# An antibody Fv against the acetolactate synthase small subunit

Our starting design was an antibody Fv, a heavy and a light variable domain, modelled against two helical stretches and a loop of the acetolactate synthase small subunit. Everything said here about structure and binding came from computational prediction, and none of it was measured.

The target sequence: MGRMSHTFSLVIHNEPSVLLRISGIFARRGYYISSLHLNEKDTSGVSEMKLTAVCTENEATLLVSQLKKLIDVLQVNKL

The starting design: VH: EVTLKESGPALVKPTQTLTLTCTFSGFPFNDLYGVLGWIRQPPGKALEWLANIYAFGLKDYNPSLKNRLTISKDTSKNQVVLTMTNMDPVDTATYYCARLRKGAFDVWGQGTMVTVSS VL: DIQMTQSPSSLSASVGDRVTITCLASEDIEGLLAWYQQKPGKAPKLLIYAASTLHSGVPSRFSGSGSGTDYTLTISSLQPEDFATYYCQQGDDEPITFGGGTKVEIK

Predicted complex (target, then binder):
């Protein structure tokens, strides 16, 4: 399978730098984010993010690994 | 035409702070994907990455040098500045700035040689 | 950190020879590998990015291949102007890391 849309579901802390750190992973690789939705999950300081990008299956797997390394990213699932 | 040019002192004494400026032109540095980096090369040795700065403000440093490095930008002057504290003779190297695209440094400055000696 | 092991450290070859340089990553870098050429006193020049994509203006005698952890730069017919040091670099993760270099000498 070549390139297709992959959607990632992240649970993140509402920390000032978390969105910048996620963006850096994509910026270095030049992957274009086709959609991004961020919703506060509750008043706990946690948010849910959905990110869609066009990439290969292998690239998507690597992105999950890289996103999981971020201290303020609590969960990552490839949908 | 995309260009990058490094400037700074050619000679620095041990313990002093080095300040290097990269002046860039020919591309905007204002989108999600803008990344500039600093790389050094001691004479006759391999390349060593020092730091990246992202147009949106993120900064990352080589962890072995993190306590000595500060990177900043001044978009009004098309400049990126690297500061490295507590210089030592082992830091003698050519210092390059370069543009990162798609995981690779596609445009490099000419480099500036910095010698650290008494 | 991702270590890049480059081999050989130096080689000598004749004009017209096929030259192969290898680069081994300590972990899977998913093809995010670049190759550079550097001549004495000059800045590095990008040859190949994304393991196999030739950068604009680079002669077609240069090619890259590989995946996962194992990558190769090939010069199909060595020219006198290819006397240089070659470096690989992974762009998968920070810290960004380079191989130790391969010095190519023309006999």
């Amino acid at each position: 399978m070549g390139r297709m849309s992959h959607t990632f579901s992240l649970v993140i802390h509402n920390e000032p730098s978390v969105l910048l750190r996620i963006s850096g992973i994509f910026a270095r690789r030049g992957y274009y984010i086709s959609s991004l939705h961020l919703n506060e999950k509750d008043t706990s300081g946690v948010s849910e993010m959905k990110l869609t990008a066009v990439c290969t299956e292998n690239e998507a797997t690597l992105l999950v690994s890289q996103l999981k390394k971020l201290i303020d990213v609590l969960q990552v699932n490839k949908l | 035409e995309v260009t990058l040019k490094e400037s700074g002192p050619a000679l620095v004494k041990p313990t002093q702070t080095l300040t290097l400026t990269c002046t860039f032109s020919g591309f905007p540095f204002n989108d999600l994907y803008g990344v500039l980096g600093w790389i050094r090369q001691p004479p006759g040795k391999a390349l060593e990455w020092l730091a990246n700065i992202y147009a949106f403000g993120l900064k990352d440093y080589n962890p072995s040098l993190k306590n000595r490095l500060t990177i900043s930008k001044d978009t009004s002057k098309n400049q990126v500045v690297l500061t490295m504290t507590n210089m030592d003779p082992v830091d003698t190297a050519t210092y390059y700035c370069a543009r990162l695209r798609k995981g690779a440094f596609d445009v490099w400055g000419q480099g500036t040689m910095v010698t650290v000696s008494s | 950190d991702i270590q890049m092991t480059q081999s050989p450290s130096s080689l000598s070859a004749s004009v017209g020879d096929r030259v192969t340089i290898t680069c081994l990553a300590s972990e899977d870098i998913e093809g995010l590998l670049a190759w550079y050429q550097q001549k004495p006193g000059k800045a590095p020049k990008l040859l190949i990015y994304a393991a196999s994509t030739l950068h604009s203006g680079v002669p077609s005698r240069f090619s890259g291949s590989g995946s996962g952890t194992d990558y190769t730069l090939t010069i199909s017919s060595l020219q006198p102007e290819d006397f240089a040091t070659y470096y690989c670099q992974q762009g998968d993760d920070e810290p960004i890391t380079f191989g130790g270099g391969t010095k190519v000498e023309i006999k």

Numbering is sequential along each chain, without an antibody scheme. Binder residues are labelled heavy or light.

The heavy chain covered the first helix and the loop after it. Heavy Phe56 and Leu58 lay near target Leu20, heavy Tyr54 sat over target Gly24, Ala27 and Arg28, and heavy Tyr33 reached the loop. Heavy CDR3 and light CDR3 met at target Arg28 and Arg29, and the light chain continued onto the second helix, around target Leu62 and Lys69. Each round made one mutation in the running best, initially this design.

## Round 1: heavy Y33L

Heavy Tyr33, in CDR1, rested against target Phe26, Ala27 and Gly30 to Tyr32, and hydrogen-bonded to the backbone of target Tyr31 and Ile33. Changing it to leucine was a predicted step down from the running best.

The variant could not be placed reliably. Leucine lacks both ring and hydroxyl, and this version of the binder may have depended on them.

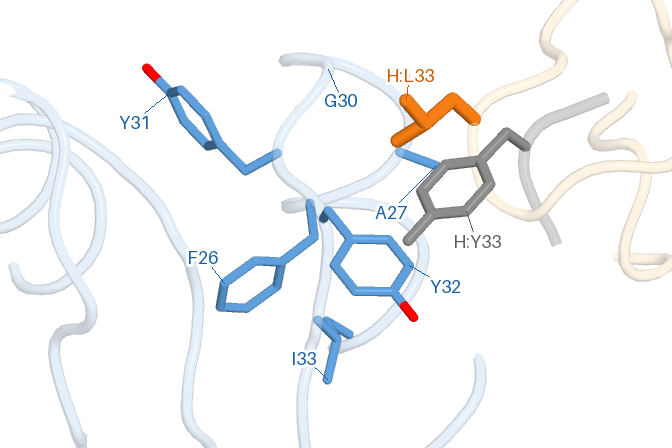
Heavy Y33L, with the old side chain in gray, the new one in orange, and target Phe26, Ala27 and Gly30 to Ile33 in blue. These views use one predicted model apiece and draw its polar contacts as dashes; only those that persist from model to model count as bonds in the text.

## Round 2: heavy Y33V

Next, the same tyrosine, spanning the target's helix end and loop, became valine. This binder was predicted to hold the target far more loosely than the running best.

No dependable pose emerged. Valine is shorter than leucine and branches close to the backbone, so it probably left more of that surface uncovered.

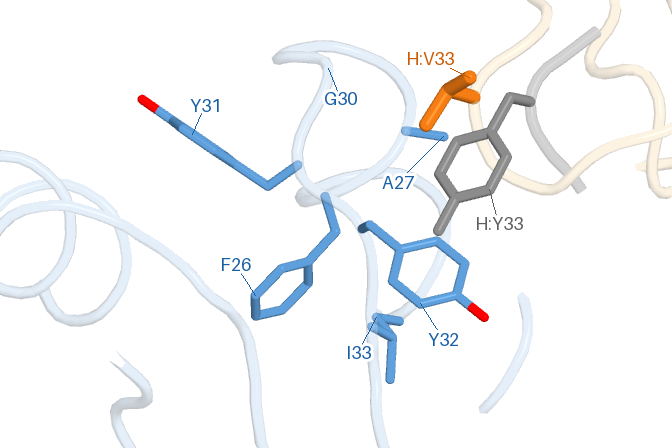
Heavy Y33V beside target Phe26, Ala27 and Gly30 to Ile33.

## Round 3: light D92G

Light Asp92, in CDR3, held target Arg29 through a salt bridge and a backbone hydrogen bond. For predicted binding, replacing it with glycine was harmful.

The new arrangement was uncertain. Glycine has no charge and loosens a loop, so a likely cost was leaving target Arg29 without an acidic partner.

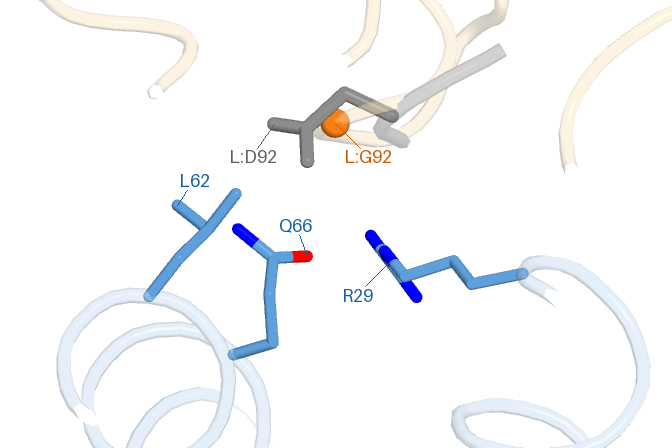
Light D92G with target Arg29, Leu62 and Gln66.

## Round 4: heavy L100N

Heavy Leu100, in CDR3, leaned against target Arg28. With asparagine in its place, predicted binding fell sharply.

We had no trustworthy pose to inspect. But arginine has a hydrocarbon stem beneath its charged tip, and a shorter, polar amide would presumably cover that stem less well than leucine.

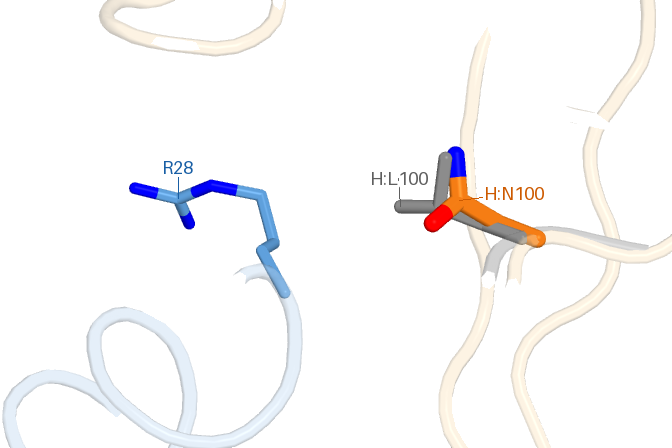
Heavy L100N laid onto the earlier design's pose, next to target Arg28.

## Round 5: heavy G103E

Heavy Gly103, also in CDR3, shared a backbone-to-backbone hydrogen bond with target Arg28. The glutamate variant showed essentially unchanged predicted binding, and it was not carried forward.

The glutamate kept that bond, lay against target Arg28 and Arg29, and formed salt bridges with both. Other contacts appeared too, but heavy Tyr33 lost its hold on target Gly30 and its hydrogen bond to target Tyr31, and heavy Tyr54 lost its hydrogen bond to target Arg28. Gains and losses may have cancelled.

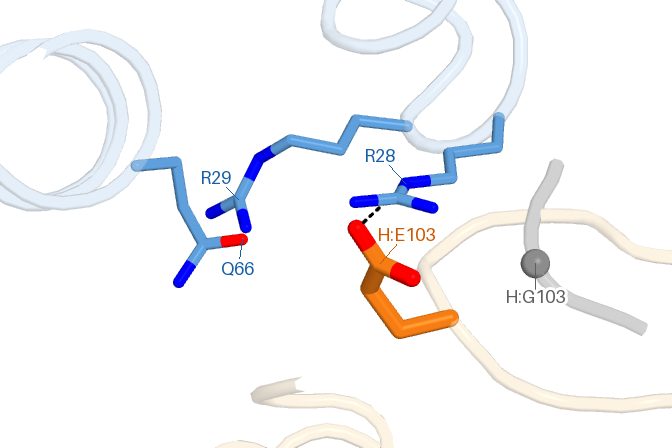
Heavy G103E with target Arg28, Arg29 and Gln66.

## Round 6: light D93L

Light Asp93, in CDR3, formed a salt bridge with target Lys69. Leucine here was a predicted regression from the running best.

The complex was too uncertain to read. Leucine cannot pair with a lysine's charge, so losing that attraction was a plausible cause.

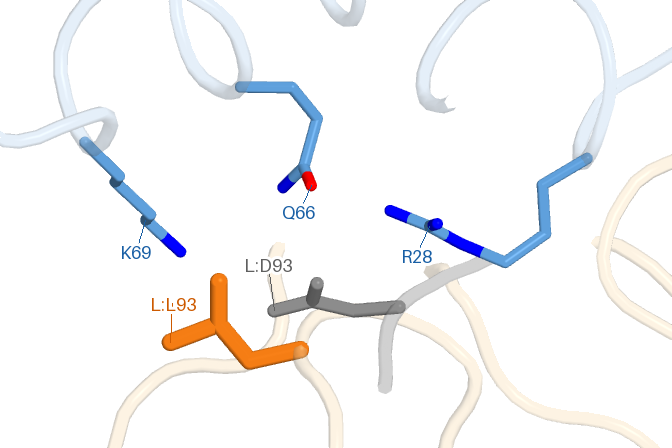
Light D93L near target Arg28, Gln66 and Lys69.

## Round 7: light E27D

Light Glu27, in CDR1, only grazed target Lys69. With it shortened to aspartate, the binder was predicted to bind much like the running best, which stayed as it was.

The aspartate made no lasting contact, although light Leu32 gained packing with target Leu62 and light Asp92 a backbone hydrogen bond to target Gln66. Side-chain length apparently mattered little at this edge of the interface.

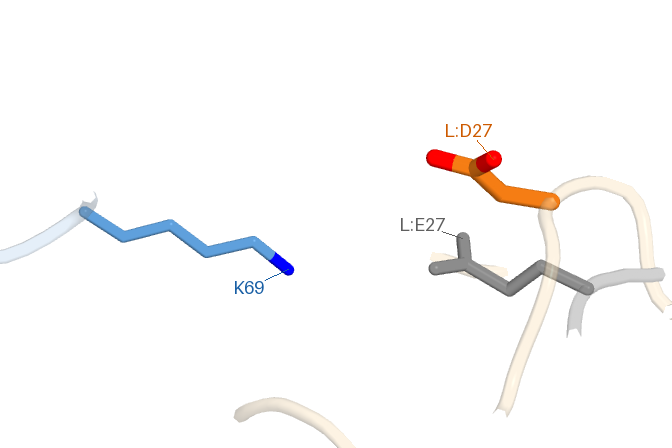
Light E27D with target Lys69.

## Round 8: heavy L32T

Heavy Leu32, in CDR1, brushed target Ser23 and Ala27. Mutating it to threonine hurt predicted binding.

There was no reliable pose, and such faint original contacts hardly explained the loss. Perhaps hydrophobic bulk here supported the binder's loop or helped shield the target's helix.

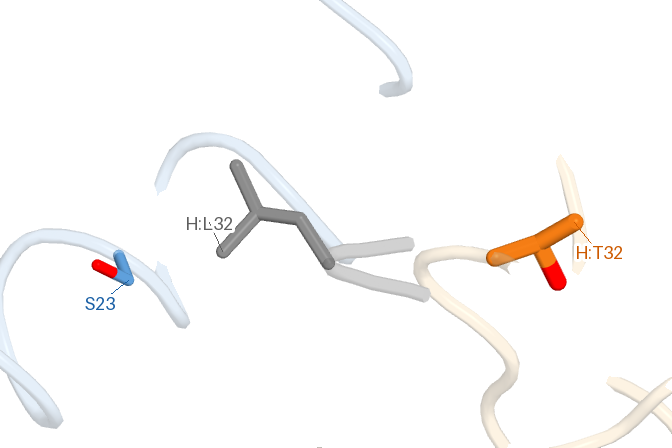
Heavy L32T laid onto the earlier design's pose, near target Ser23.

## Round 9: heavy L100Y

We return to heavy Leu100, which lay against target Arg28. With tyrosine there, computed binding dropped steeply.

The variant's placement was unresolved. Since a smaller polar residue and a larger aromatic one had both fared badly, the site seemed to need something of leucine's size and character.

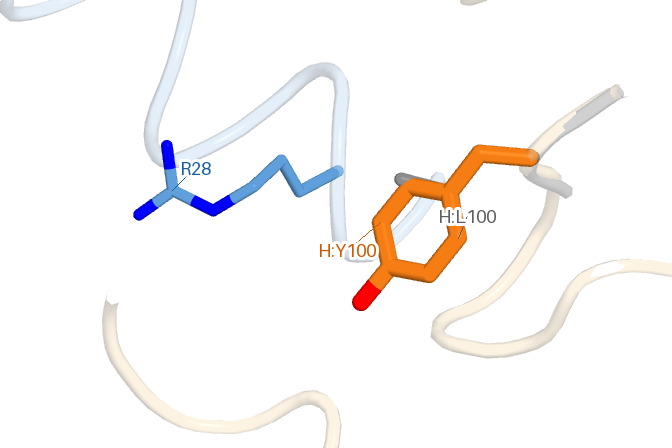
Heavy L100Y laid onto the earlier design's pose, beside target Arg28.

## Round 10: light G91D

Light Gly91, in CDR3, had no consistent contact with the target. The aspartate variant showed better predicted binding and became the running best.

Light Asp91 nestled against target Arg28, formed salt bridges with target Arg28 and Arg29, and made a backbone hydrogen bond to the latter. Target Arg28 also gained a salt bridge with heavy Asp60 and a backbone bond with heavy Lys102. Light Asp92 gave up target Arg29 and now engaged target Gln66 and Lys69. A short acid serving both arginines was the likely source of the gain.

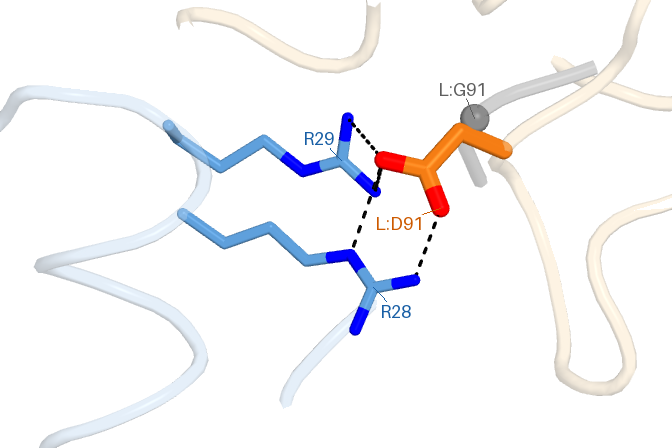
Light G91D with target Arg28 and Arg29, the old binder laid onto the new pose.

## Round 11: light D91L

That aspartate, bridging target Arg28 and Arg29, was then changed to leucine. The prediction was a step back from the running best.

Leucine still touched target Arg28, but the salt bridges and backbone bond went, as did the bridge from heavy Asp60 to target Arg28. Added heavy-chain packing did not make up the difference. This suggested that light position 91 needed charge as well as a side chain to fill the space.

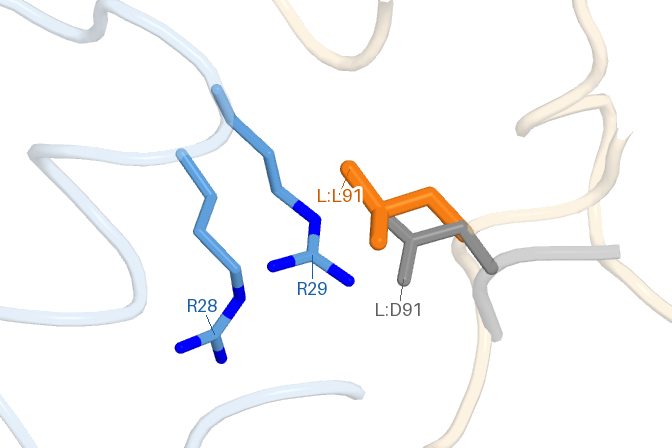
Light D91L with target Arg28 and Arg29.

## Round 12: heavy L100Y

With light Asp91 present, heavy Leu100 still rested on target Arg28, and again it became tyrosine. This binder was predicted to bind far more weakly than the running best.

Here we could see the contacts. The tyrosine touched target Arg28 and even hydrogen-bonded to it, but light Asp91 lost its packing against that arginine. The ring probably crowded the site, at a cost that a hydrogen bond could not repay.

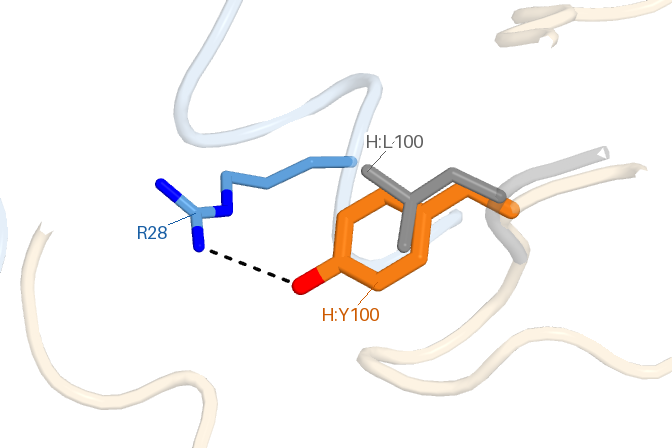
Heavy L100Y against target Arg28.

## Round 13: heavy Y54L

Heavy Tyr54, in CDR2, covered target Gly24 and Ala27 and hydrogen-bonded to target Arg28. For predicted binding, leucine here was very damaging.

Leucine only skimmed the two small residues and offered no hydrogen bond. Target Arg28 also lost its salt bridge with heavy Asp60 and its packing with light Asp91. Glycine and alanine leave a flat patch on a helix, which likely suited a broad ring with a hydroxyl reaching the arginine.

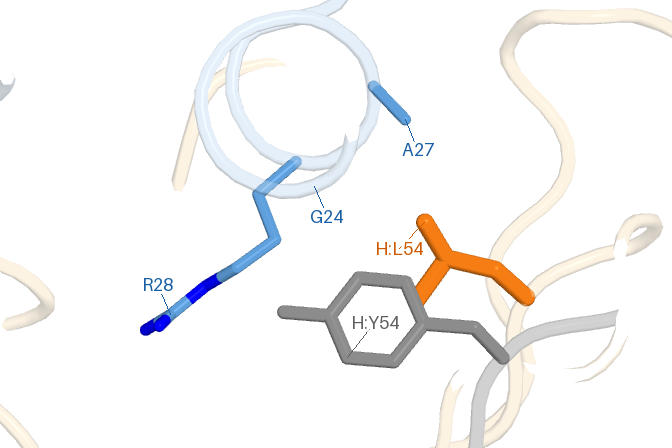
Heavy Y54L over target Gly24, Ala27 and Arg28.

## Round 14: light I96L

Light Ile96, in CDR3, made only glancing contact with target Arg28. With leucine in place, predicted binding stayed about level, and the isoleucine was retained.

Leucine's contact was just as faint, as one might expect of an isomer. Yet target Arg28 lost its hydrogen bond with heavy Tyr54, its bridge with heavy Asp60 and its packing with light Asp91. The contacts did not explain the level outcome, which cautions us against blaming those losses alone in the previous two rounds.

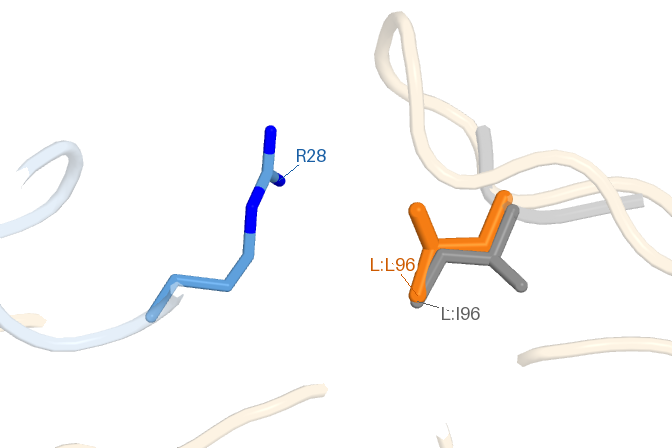
Light I96L near target Arg28.

## Round 15: light D92T

Light Asp92 now made backbone hydrogen bonds to target Gln66 and Lys69, a further hydrogen bond to the glutamine, and a salt bridge with the lysine. The threonine variant showed roughly the same predicted binding and was not kept.

Only the backbone bonds remained. Glycine had been costly here earlier, but with light Asp91 attending to target Arg29, this charge may have become dispensable. Threonine may also have kept the loop firmer than glycine did.

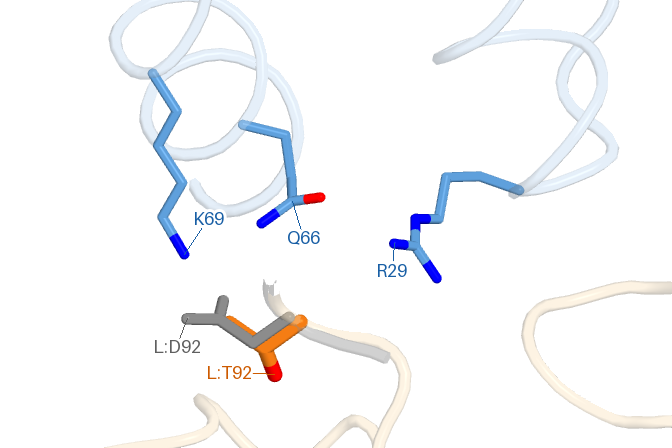
Light D92T with target Arg29, Gln66 and Lys69.

## Round 16: heavy Y33V

Heavy Tyr33 still lay across target Phe26, Ala27 and Gly30 to Tyr32, now hydrogen-bonding to the backbone of target Tyr31 and Tyr32. Valine, tried in this newer background, was a predicted regression from the running best.

It kept no stable contact with the target, and heavy Gly103 lost its backbone bond to target Arg28. Valine appeared too short to reach the target's loop.

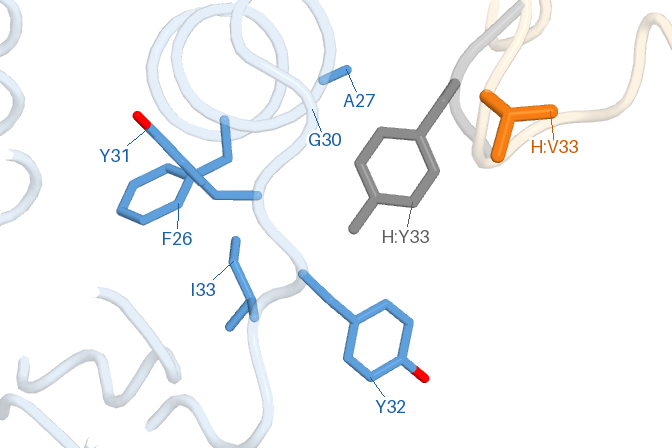
Heavy Y33V with target Phe26, Ala27 and Gly30 to Ile33.

## Round 17: heavy L32F

Heavy Leu32, by now just grazing target Ala27, became phenylalanine. This binder was predicted to grip the target more tightly, and it became the running best, with light Asp91 retained.

The ring settled on target Ser23, Phe26 and Ala27. Heavy Phe56 also reached target Ala27, while heavy Tyr33 slipped off target Tyr32. A larger hydrophobic side chain probably filled space that leucine had left open, consistent with the poorer result for threonine.

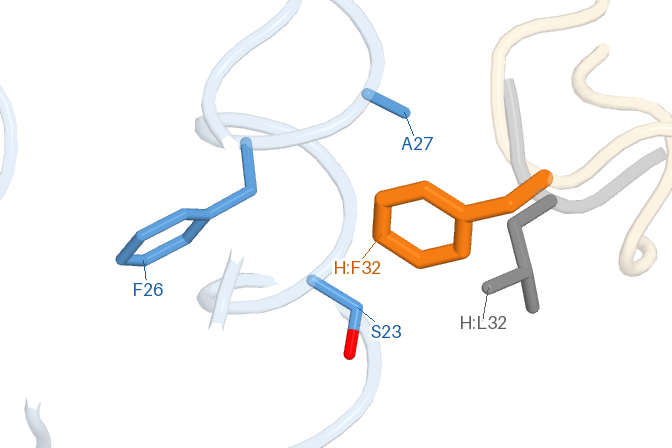
Heavy L32F against target Ser23, Phe26 and Ala27.

## Round 18: heavy Y33L

Heavy Tyr33 now touched target Ala27, Gly30 and Tyr31, and hydrogen-bonded to the backbone of the last. Replacing it with leucine benefited predicted binding, giving a new running best.

Leucine covered the same residues plus target Tyr32. Heavy Asp31 and Phe32 also closed on target Tyr32, the aspartate adding a hydrogen bond, though heavy Asp60 lost its bridge to target Arg28.

Why had the same mutation hurt in round 1? Perhaps heavy Phe32 now supplied the aromatic anchor, and a smaller neighbour let the binder's loop fit closer. Light Asp91 had also arrived since then, so we could not attribute the reversal to either alone.

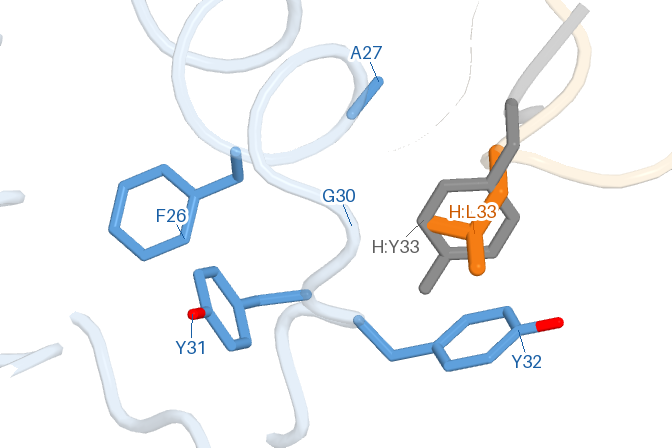
Heavy Y33L with target Phe26, Ala27 and Gly30 to Tyr32.

## Light G91D, heavy L32F and heavy Y33L together

The best design overall carried these three mutations. Its predicted binding ranked far above that of the start, and its interface was modelled with confidence.

Its sequence: VH: EVTLKESGPALVKPTQTLTLTCTFSGFPFNDFLGVLGWIRQPPGKALEWLANIYAFGLKDYNPSLKNRLTISKDTSKNQVVLTMTNMDPVDTATYYCARLRKGAFDVWGQGTMVTVSS VL: DIQMTQSPSSLSASVGDRVTITCLASEDIEGLLAWYQQKPGKAPKLLIYAASTLHSGVPSRFSGSGSGTDYTLTISSLQPEDFATYYCQQDDDEPITFGGGTKVEIK

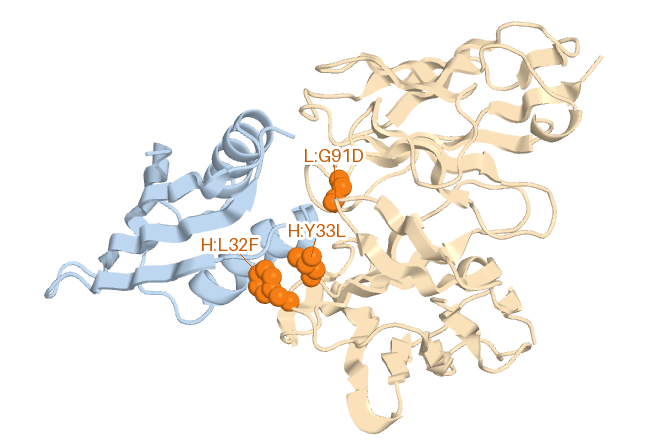
The whole final complex, with the target in pale blue, the binder in pale orange, and the side chains that differ from the start as orange spheres.

## What this target wants from a binder

First, the predictions favored surrounding target Arg28 and Arg29 with well-placed charge and close packing. That meant aspartate at light 91 and leucine at heavy 100, alongside a salt bridge from light Glu94 and backbone bonds from heavy Lys102 and Gly103. An extra acid at heavy 103 brought no net gain.

Second, they favored aromatic rings along the target helix from Ser23 to Ala27, with tyrosine at heavy 54 and phenylalanine at heavy 32. Heavy 33 needed enough length to reach the target's loop: tyrosine did better at the start, and leucine once heavy Phe32 and light Asp91 were present.

Third, toward target Lys69, they preferred aspartate to leucine at light 93, at least in the starting design. Light 92 tolerated threonine with light Asp91 beside it, and light 27 and 96 accepted conservative swaps.

Finally, the predictions argued against asparagine or tyrosine at heavy 100, leucine at heavy 54 or light 91, valine at heavy 33, threonine at heavy 32, and glycine at light 92 while that position held target Arg29.